The target is an HD domain-containing protein from Cyanophyceae, and the sequence used here may be just one domain of it. Its binding site is built mainly from helices, with several loops alongside, and mixes charged residues with aromatic and aliphatic ones.

Target sequence: MQSRWESLLQPFQAEQEVGQKVLLDLFQAYSSAGRFYHTLEHIEQVLATINNLRSLSQNYAAIEFAAWFHDAIYNPKANDNEEKSAEYAVNILKALHIPSSTIEAVYSLIIKTKYHQDIDNIDSKIFLDADLSILGASPSKYKIYSQLIRKEYLWLSPGKYRTGRKQVLQSFLERERIYFTEKMFFALEQQARQNIKEEIGFL

Starting design, a 76-residue minibinder: MRKSLTEEDAARMKADLAAFKASGLDIDLMNILFKNYRFLRSALRSGEFSREDRRRIRKLLRQYREAVGRVYRLFI

Here is the predicted structure of the unmutated complex.
Amino acid sequence: MQSRWESLLQPFQAEQEVGQKVLLDLFQAYSSAGRFYHTLEHIEQVLATINNLRSLSQNYAAIEFAAWFHDAIYNPKANDNEEKSAEYAVNILKALHIPSSTIEAVYSLIIKTKYHQDIDNIDSKIFLDADLSILGASPSKYKIYSQLIRKEYLWLSPGKYRTGRKQVLQSFLERERIYFTEKMFFALEQQARQNIKEEIGFL
Amino acid sequence: MRKSLTEEDAARMKADLAAFKASGLDIDLMNILFKNYRFLRSALRSGEFSREDRRRIRKLLRQYREAVGRVYRLFI
């Protein structure tokens, strides 16, 4: 994680002390209480996945920044986490003197995590597919993921959690595609649909 | 004879959307949001509604899609 962040900042000649402070703030955010799935492990998996898709990217640095920041503000009771995380990213990246065109790309990528329509930008496809790669994981990894999400929503009664989770999972099945890149679609689409259908059947 | 989307039905769906937007996160209102969203999508695909009603359904569907998109990241 440290070296990934340093390599990301190196082309921009960001001040080392400022970059290190940002990294520590991100580590603290992703280690905060109530996070069971939305932790540094999730961010590491997203970064690894976007690296495997790197050759398709137009602005790879923007995708990496989006991965680091997209869940930095995370309150399971809120519906504006993506806006707050995108605004947080903009403020931090300005302080790091990242070019405005890259900052705008990062903002757009994070906001698009709320909307899964009209994805015509390859960088958005890469980022969104990476963020949702867990849905197409092995059945055993998917089960662990689903248990970790339940723990983030313990403030909901079991009945309300099952209803809410079922509605969101059903919305994924109603899409023509869960995964937008051809690589992720052919690798994970069928397994993701199987995992989701199985969970809906238990809920 | 083609089905119609009554003004009462449209007004109810607008009120349901407004109630959800005002609630922060309410699971019962979210369930109503998704039920209405699925109805609007099904109605548009069915071809059983008049041209004017389909225009009204598309307008409602656009408003619903934004709200559904905002909750898409919940529970994931």
């Amino acid at each position: 994680m440290q070296s990934r962040w340093e390599s990301l900042l190196q082309p921009f000649q960001a001040e080392q002390e400022v970059g290190q402070k940002v990294l520590l703030d991100l580590f603290q955010a992703y280690s905060s209480a109530g996070r069971f799935y939305h932790t540094l492990e999730h961010i590491e998996q997203v970064l690894a996945t976007i690296n495997n898709l790197r050759s398709l990217s137009q602005n790879y640095a923007a995708i990496e920044f989006a991965a680091w920041f997209h869940d930095a503000i995370y309150n399971p009771k809120a519906n504006d986490n993506e806006e707050k995380s995108a605004e947080y990213a903009v403020n931090i990246l300005k302080a790091l003197h990242i070019p405005s065109s890259t900052i705008e790309a990062v903002y757009s990528l994070i906001i698009k995590t709320k909307y899964h329509q009209d994805i015509d930008n390859i960088d958005s496809k890469i980022f969104l597919d990476a963020d949702l790669s867990i849905l197409g994981a092995s059945p055993s990894k998917y089960k662990i993921y689903s248990q970790l999400i339940r723990k983030e929503y313990l403030w909901l009664s079991p009945g309300k959690y099952r209803t809410g989770r079922k509605q969101v999972l059903q919305s994924f099945l109603e899409r023509e595609r869960i995964y937008f890149t051809e690589k992720m679609f052919f690798a994970l689409e069928q397994q993701a649909r199987q995992n989701i259908k199985e969970e809906i059947g238990f809920l | 004879m083609r089905k119609s989307l009554t003004e009462e039905d449209a007004a109810r769906m607008k009120a349901d959307l407004a109630a959800f937007k005002a609630s922060g996160l309410d699971i019962d209102l979210m369930n109503i949001l998704f039920k209405n969203y699925r109805f609007l999508r099904s109605a548009l695909r069915s071809g059983e509604f008049s041209r004017e009603d389909r225009r009204r359904i598309r307008k409602l569907l656009r408003q619903y899609r934004e709200a559904v998109g905002r909750v898409y990241r919940l529970f994931i």

The binder meets the site with its second helix, its third helix, its C-terminal tail and the loop before helix 2. All structures and outcomes here are computed from models of the interface, and none is measured. Each mutant is made from the running best, initially the starting design, and compared with it.

## Mutant 1: R38→S + L74→D

R38→S + L74→D is predicted to bind worse, and the starting design stays. The binder's R38, on helix 2, forms a hydrogen bond to target Q167 and a salt bridge with E174, and serine is probably too short for either. Binder L74, in the tail, only grazes the target. The mutant has no reliable pose, so the two effects cannot be separated.

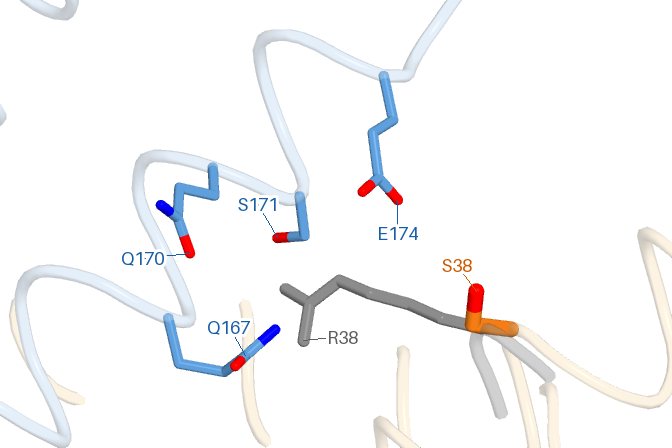
R38→S near target Q167 and E174, with the old side chain gray, the new one orange and target residues blue. Each close-up shows one of several predicted models, with close polar atoms joined by dashes; the text follows the consensus of the predictions, so the two can differ.

## Mutant 2: G24→N + R70→D

G24→N + R70→D is predicted to be harmless, with no gain, and is not kept. On helix 3, binder R70 lies against the like-charged target K114. Aspartate makes that a salt bridge but sits near the target's acidic E83, plausibly trading one repulsion for another. Binder loop position 24 hardly meets the target either way, while binder L25 and Y72 lose packing on target W155 and H116, respectively.

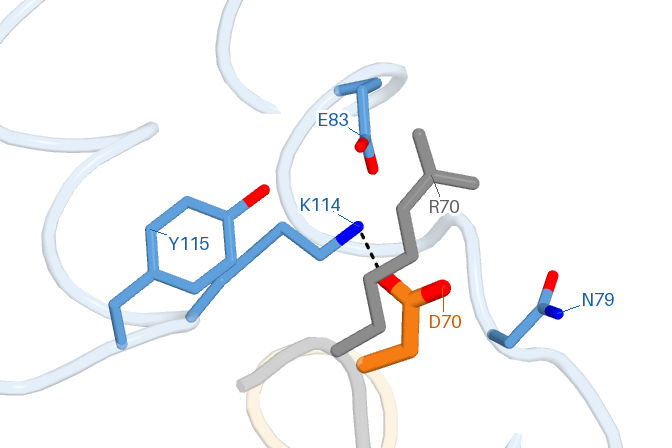
R70→D beside target N79, E83, K114 and Y115.

## Mutant 3: R70→W + F75→S

R70→W + F75→S is predicted to bind far more weakly and is dropped. Binder F75 nestles among target Y153, L156, Y161, G164 and R165, while its backbone hydrogen-bonds to Y153 and R165. Serine would leave much of that space empty. This is the likelier cause, although without a trustworthy pose, trouble from a bulky tryptophan beside target K114 remains possible.

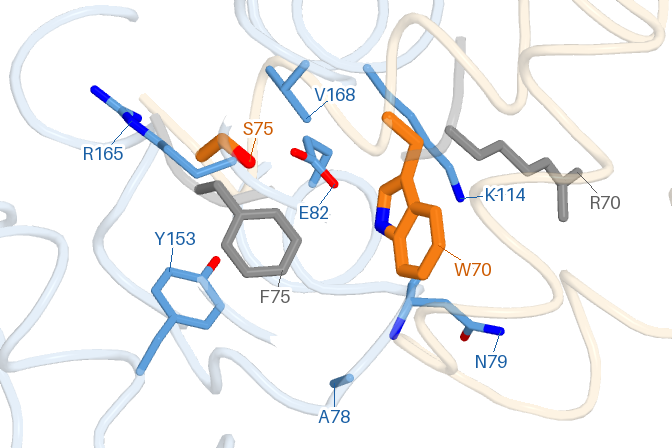
F75→S and R70→W, with target K114, Y153, R165 and V168.

## Mutant 4: I27→Q + F34→V

With I27→Q + F34→V, the design is predicted to bind much worse, and the running best stands. Both positions are on helix 2: binder I27 packs against target L156, K160, T163 and G164, and binder F34 against Q167. One substitution adds polarity and the other removes a ring, so both may weaken packing, but the model cannot place this mutant with confidence.

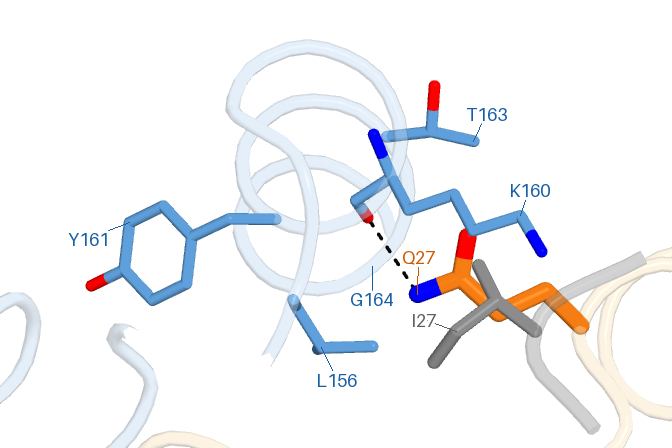
I27→Q among target L156, K160, T163 and G164.

## Mutant 5: F34→N + R73→M

F34→N + R73→M is predicted to be very harmful and is discarded. Binder R73 reaches from helix 3 into an acidic cluster, making salt bridges with target D71, E82 and D131. Methionine is long but has no charge to offer them. Asparagine also removes the binder's ring from target Q167. No dependable pose emerges, and either loss could contribute.

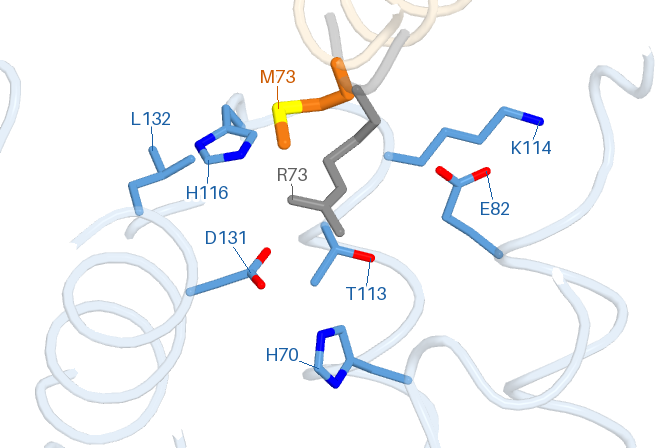
R73→M with target E82, T113 and D131.

## Mutant 6: R38→I + F75→M

The pair R38→I + F75→M is predicted to bind far worse, leaving the starting design in place. Isoleucine cannot reproduce the polar bonds of binder R38 to target Q167 and E174. Methionine keeps binder position 75 hydrophobic but may fit its pocket less well than a flat ring. The pose is uncertain, so these explanations are only inferences.

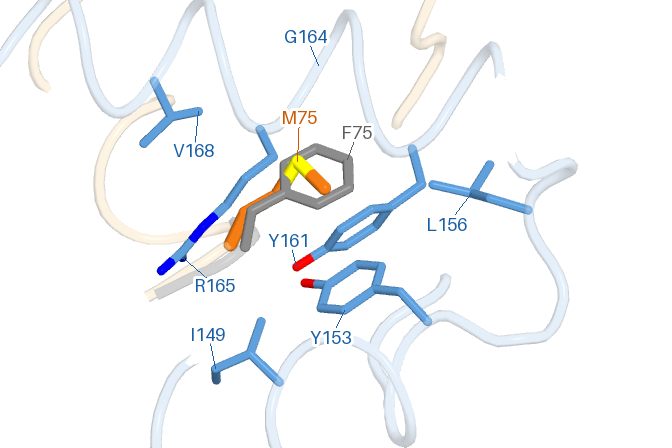
F75→M surrounded by target Y153, L156, Y161 and R165.

## Mutant 7: R65→Q + Y72→Q

R65→Q + Y72→Q is predicted to bind far more tightly and becomes the running best. On helix 3, binder Y72 packs on target H116, F172 and R175. Glutamine keeps the F172 contact and both packs against and hydrogen-bonds to S171, suggesting that a slimmer, polar side chain suits this spot. Binder R73 also shifts its packing from target E82 to K114. Binder position 65 goes from brushing target Q117 to no lasting contact, so Q72 is the likelier contributor, though it is not tested alone.

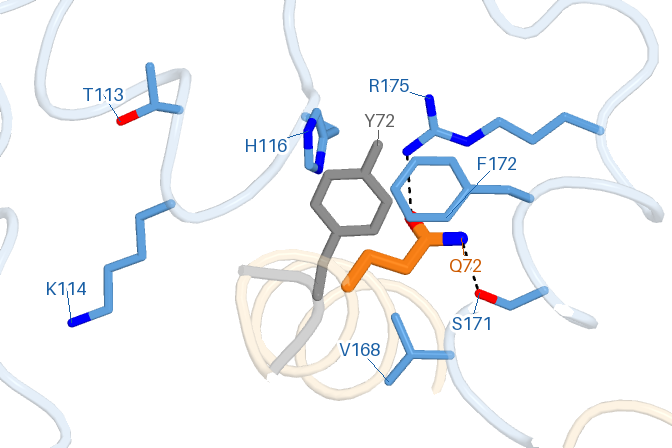
Y72→Q near target H116, S171, F172 and R175.

## Mutant 8: R38→L + E66→K

R38→L + E66→K is predicted to bind more weakly and is not carried forward. Binder L38 still packs on target E174 but loses the salt bridge and the hydrogen bond to Q167. Binder position 66, on helix 3, rests on target Y115 with either charge. New contacts elsewhere, including a salt bridge from binder R41 to target E174, apparently do not compensate.

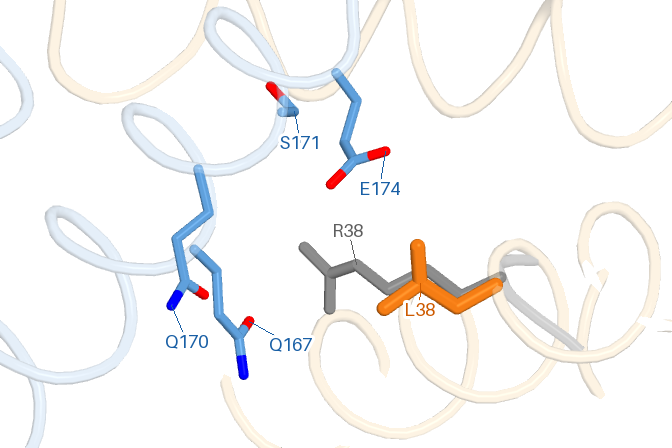
R38→L beside target Q167 and E174.

## Mutant 9: V71→K + I76→W

V71→K + I76→W is predicted to be strongly harmful, so mutant 7 remains the running best. The binder's last residue, I76, packs on target V168 and F172 and hydrogen-bonds through its backbone to target H38. Tryptophan may be too large here, and lysine puts a charge where binder V71 skims the nonpolar target V168. There is no credible pose to confirm either idea.

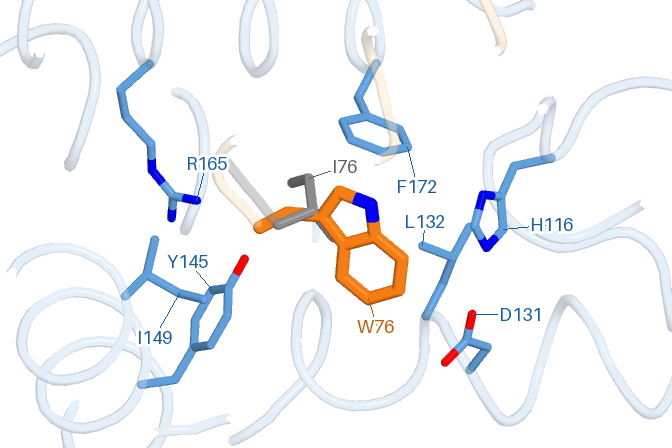
I76→W among target D131, L132, R165 and F172.

## Mutant 10: I27→Q + R41→F

Combining I27→Q + R41→F gives a design predicted to bind much more weakly, and it is set aside. Binder Q27 keeps contact with target T163 and hydrogen-bonds to the G164 backbone, but loses the packing on L156 and K160. Binder R41, on helix 2, only just reaches target E174, and phenylalanine makes no stable contact. Together with mutant 4, this suggests that position 27 needs hydrophobic packing.

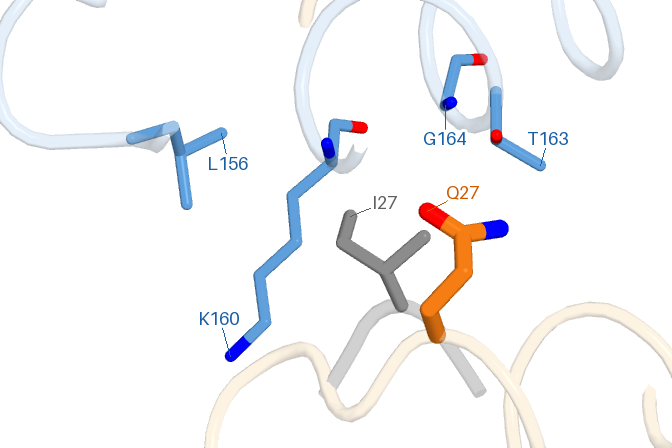
I27→Q with target L156, K160, T163 and G164.

## Mutant 11: L74→I + F75→Q

L74→I + F75→Q is predicted to bind far worse and is not retained. The pose shifts: binder I74 takes over much of the pocket F75 occupied, while binder Q75 turns to hydrogen-bond with target D71 and N81. Binder L25, I27 and M30 lose packing on target W155, K160 and G164, respectively. New contacts around target T163 and K166 do not seem to make up for the rearrangement.

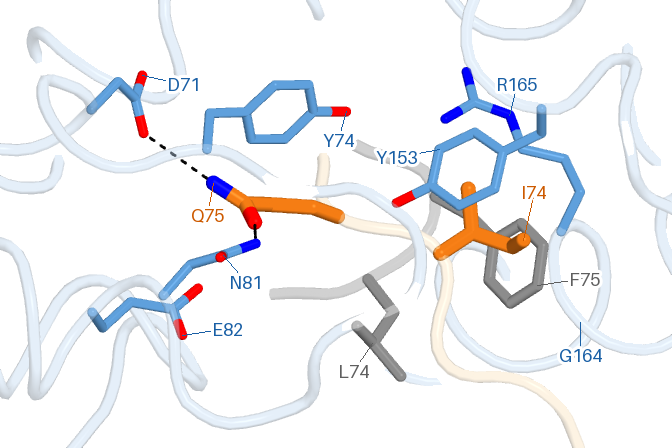
L74→I and F75→Q, with target D71, N81, Y153 and R165.

## Mutant 12: G69→F + R70→N

G69→F + R70→N is predicted to bind about as well as the running best, which stays. On helix 3, binder F69 adds packing on target Y115, H116 and Q117. Binder N70 still touches target K114, but gives up the salt bridge with E83 and hydrogen bonds to N79 and Y115 that arginine makes in the running best. The gains and losses may cancel.

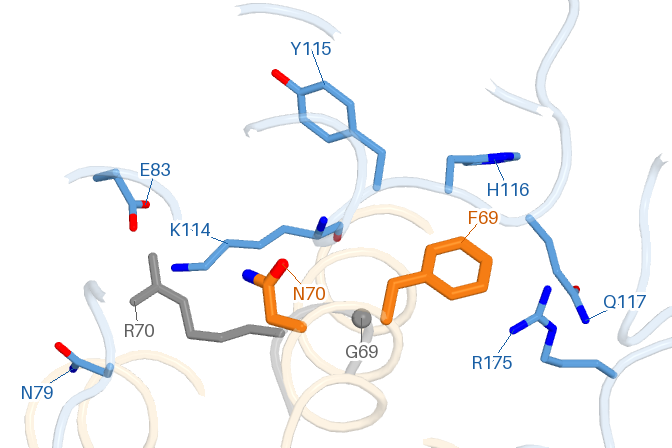
G69→F and R70→N near target E83, K114, Y115 and H116.

## Mutant 13: M30→L + L74→H

M30→L + L74→H is predicted to be helpful, and both substitutions are carried forward. Where binder L74 hardly engages the target, histidine hydrogen-bonds to target Y153 and the backbone of P76 and A78. On helix 2, binder L30 only grazes target G164, whereas methionine packs on G164 and Q167. The gain therefore plausibly comes from histidine finding polar partners.

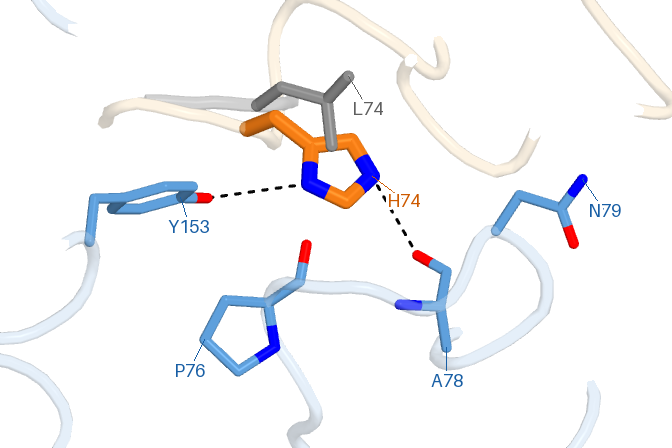
L74→H beside target P76, A78 and Y153.

## Mutant 14: Q72→L + I76→R

Q72→L + I76→R is predicted to be harmful, and mutant 13 stays the running best. Binder L72 packs on target V168 instead of F172 and cannot hydrogen-bond to S171. Binder R76 gains a salt bridge with target D131 and packing on L132, but leaves V168. The lost hydrogen bond, or the cost of burying a charge, may outweigh the new salt bridge.

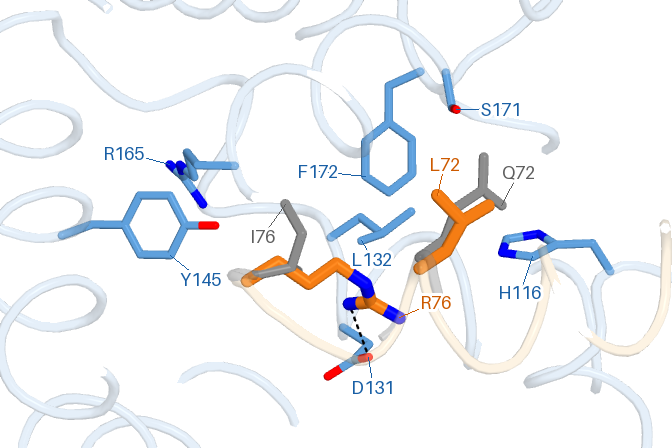
Q72→L and I76→R, with target D131, L132, S171 and F172.

## Mutant 15: R38→I + R73→Q

R38→I + R73→Q is predicted to bind much worse and is dropped. Binder I38 has no sustained contact with the target. Binder Q73 still packs on target E82 and K114, but without the salt bridge to E82. Binder H74 and I76 pick up contacts with target N79 and L135, respectively, yet losing charge pairing on both helices appears to matter more.

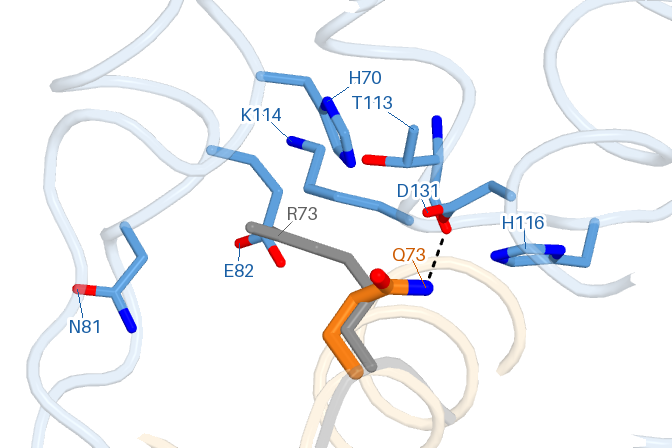
R73→Q near target E82, K114 and D131.

## Mutant 16: N31→V + V71→A

N31→V + V71→A is predicted to bind better and takes over as the running best. On helix 2, binder position 31 swaps a hydrogen bond to target Q167 for packing against it, while position 71 still only skims target V168. Elsewhere, binder L25 gains a backbone hydrogen bond with target K77 and packing on Y153, and binder I27 packs on G164. Binder H74 loses its bond to target Y153, and F75 its packing on V168. The binder may settle more snugly, but the contacts do not show which substitution is responsible.

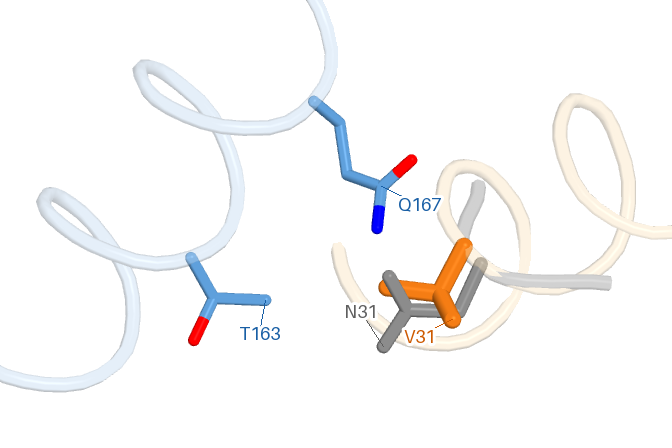
N31→V beside target T163 and Q167.

## Mutant 17: F39→Y + R70→K

F39→Y + R70→K is predicted to be harmless but no improvement, and is not kept. Binder position 39, on helix 2, makes no steady contact with either ring. Binder K70 copies arginine, forming a salt bridge with target E83 while lying against the like-charged K114, which fits the unchanged outcome.

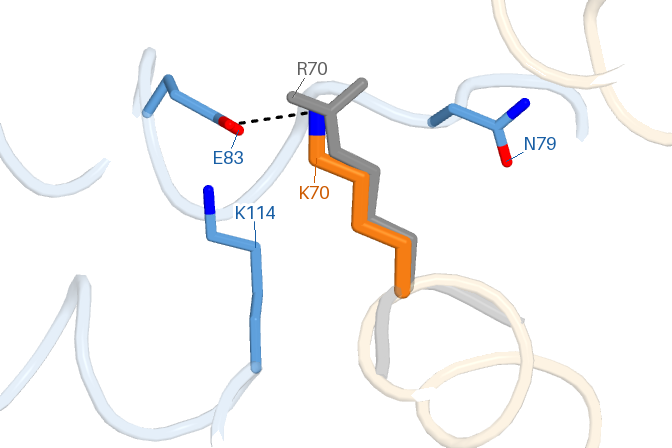
R70→K with target N79, E83 and K114.

## The final design

The best design overall is mutant 16, carrying M30→L + N31→V + R65→Q + V71→A + Y72→Q + L74→H. It is predicted to bind far more tightly than the starting design, and its interface is modelled with confidence.

Final sequence: MRKSLTEEDAARMKADLAAFKASGLDIDLLVILFKNYRFLRSALRSGEFSREDRRRIRKLLRQYQEAVGRAQRHFI

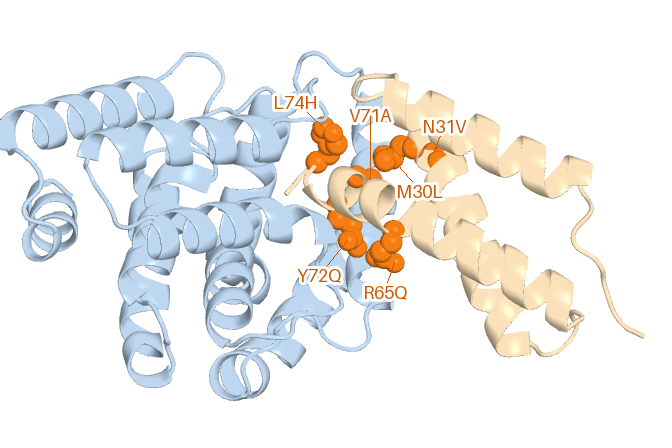
The whole final complex, with the target pale blue, the binder pale orange and side chains that differ from the start as orange spheres.

Because the substitutions come in pairs, each position's preference is an inference. The predictions favor a hydrophobic core: phenylalanine at binder position 75 in the pocket around target Y153, L156 and Y161, isoleucine at 27 beside L156 and K160, isoleucine at 76 against V168 and F172, and phenylalanine at 34 over Q167. They also favor arginine at binder positions 73, facing target D71, E82 and D131, and 38, facing Q167 and E174.

Around these, the models prefer glutamine at binder position 72 for target S171, histidine at 74 for the backbone near P76, and accept valine at 31 against Q167. Binder position 70 appears tolerant, with aspartate, asparagine and lysine all appearing in mutants of unchanged predicted binding. The predictions argue against removing the charge at 38 or 73, making 27 polar, replacing the rings at 34 and 75, or enlarging 76.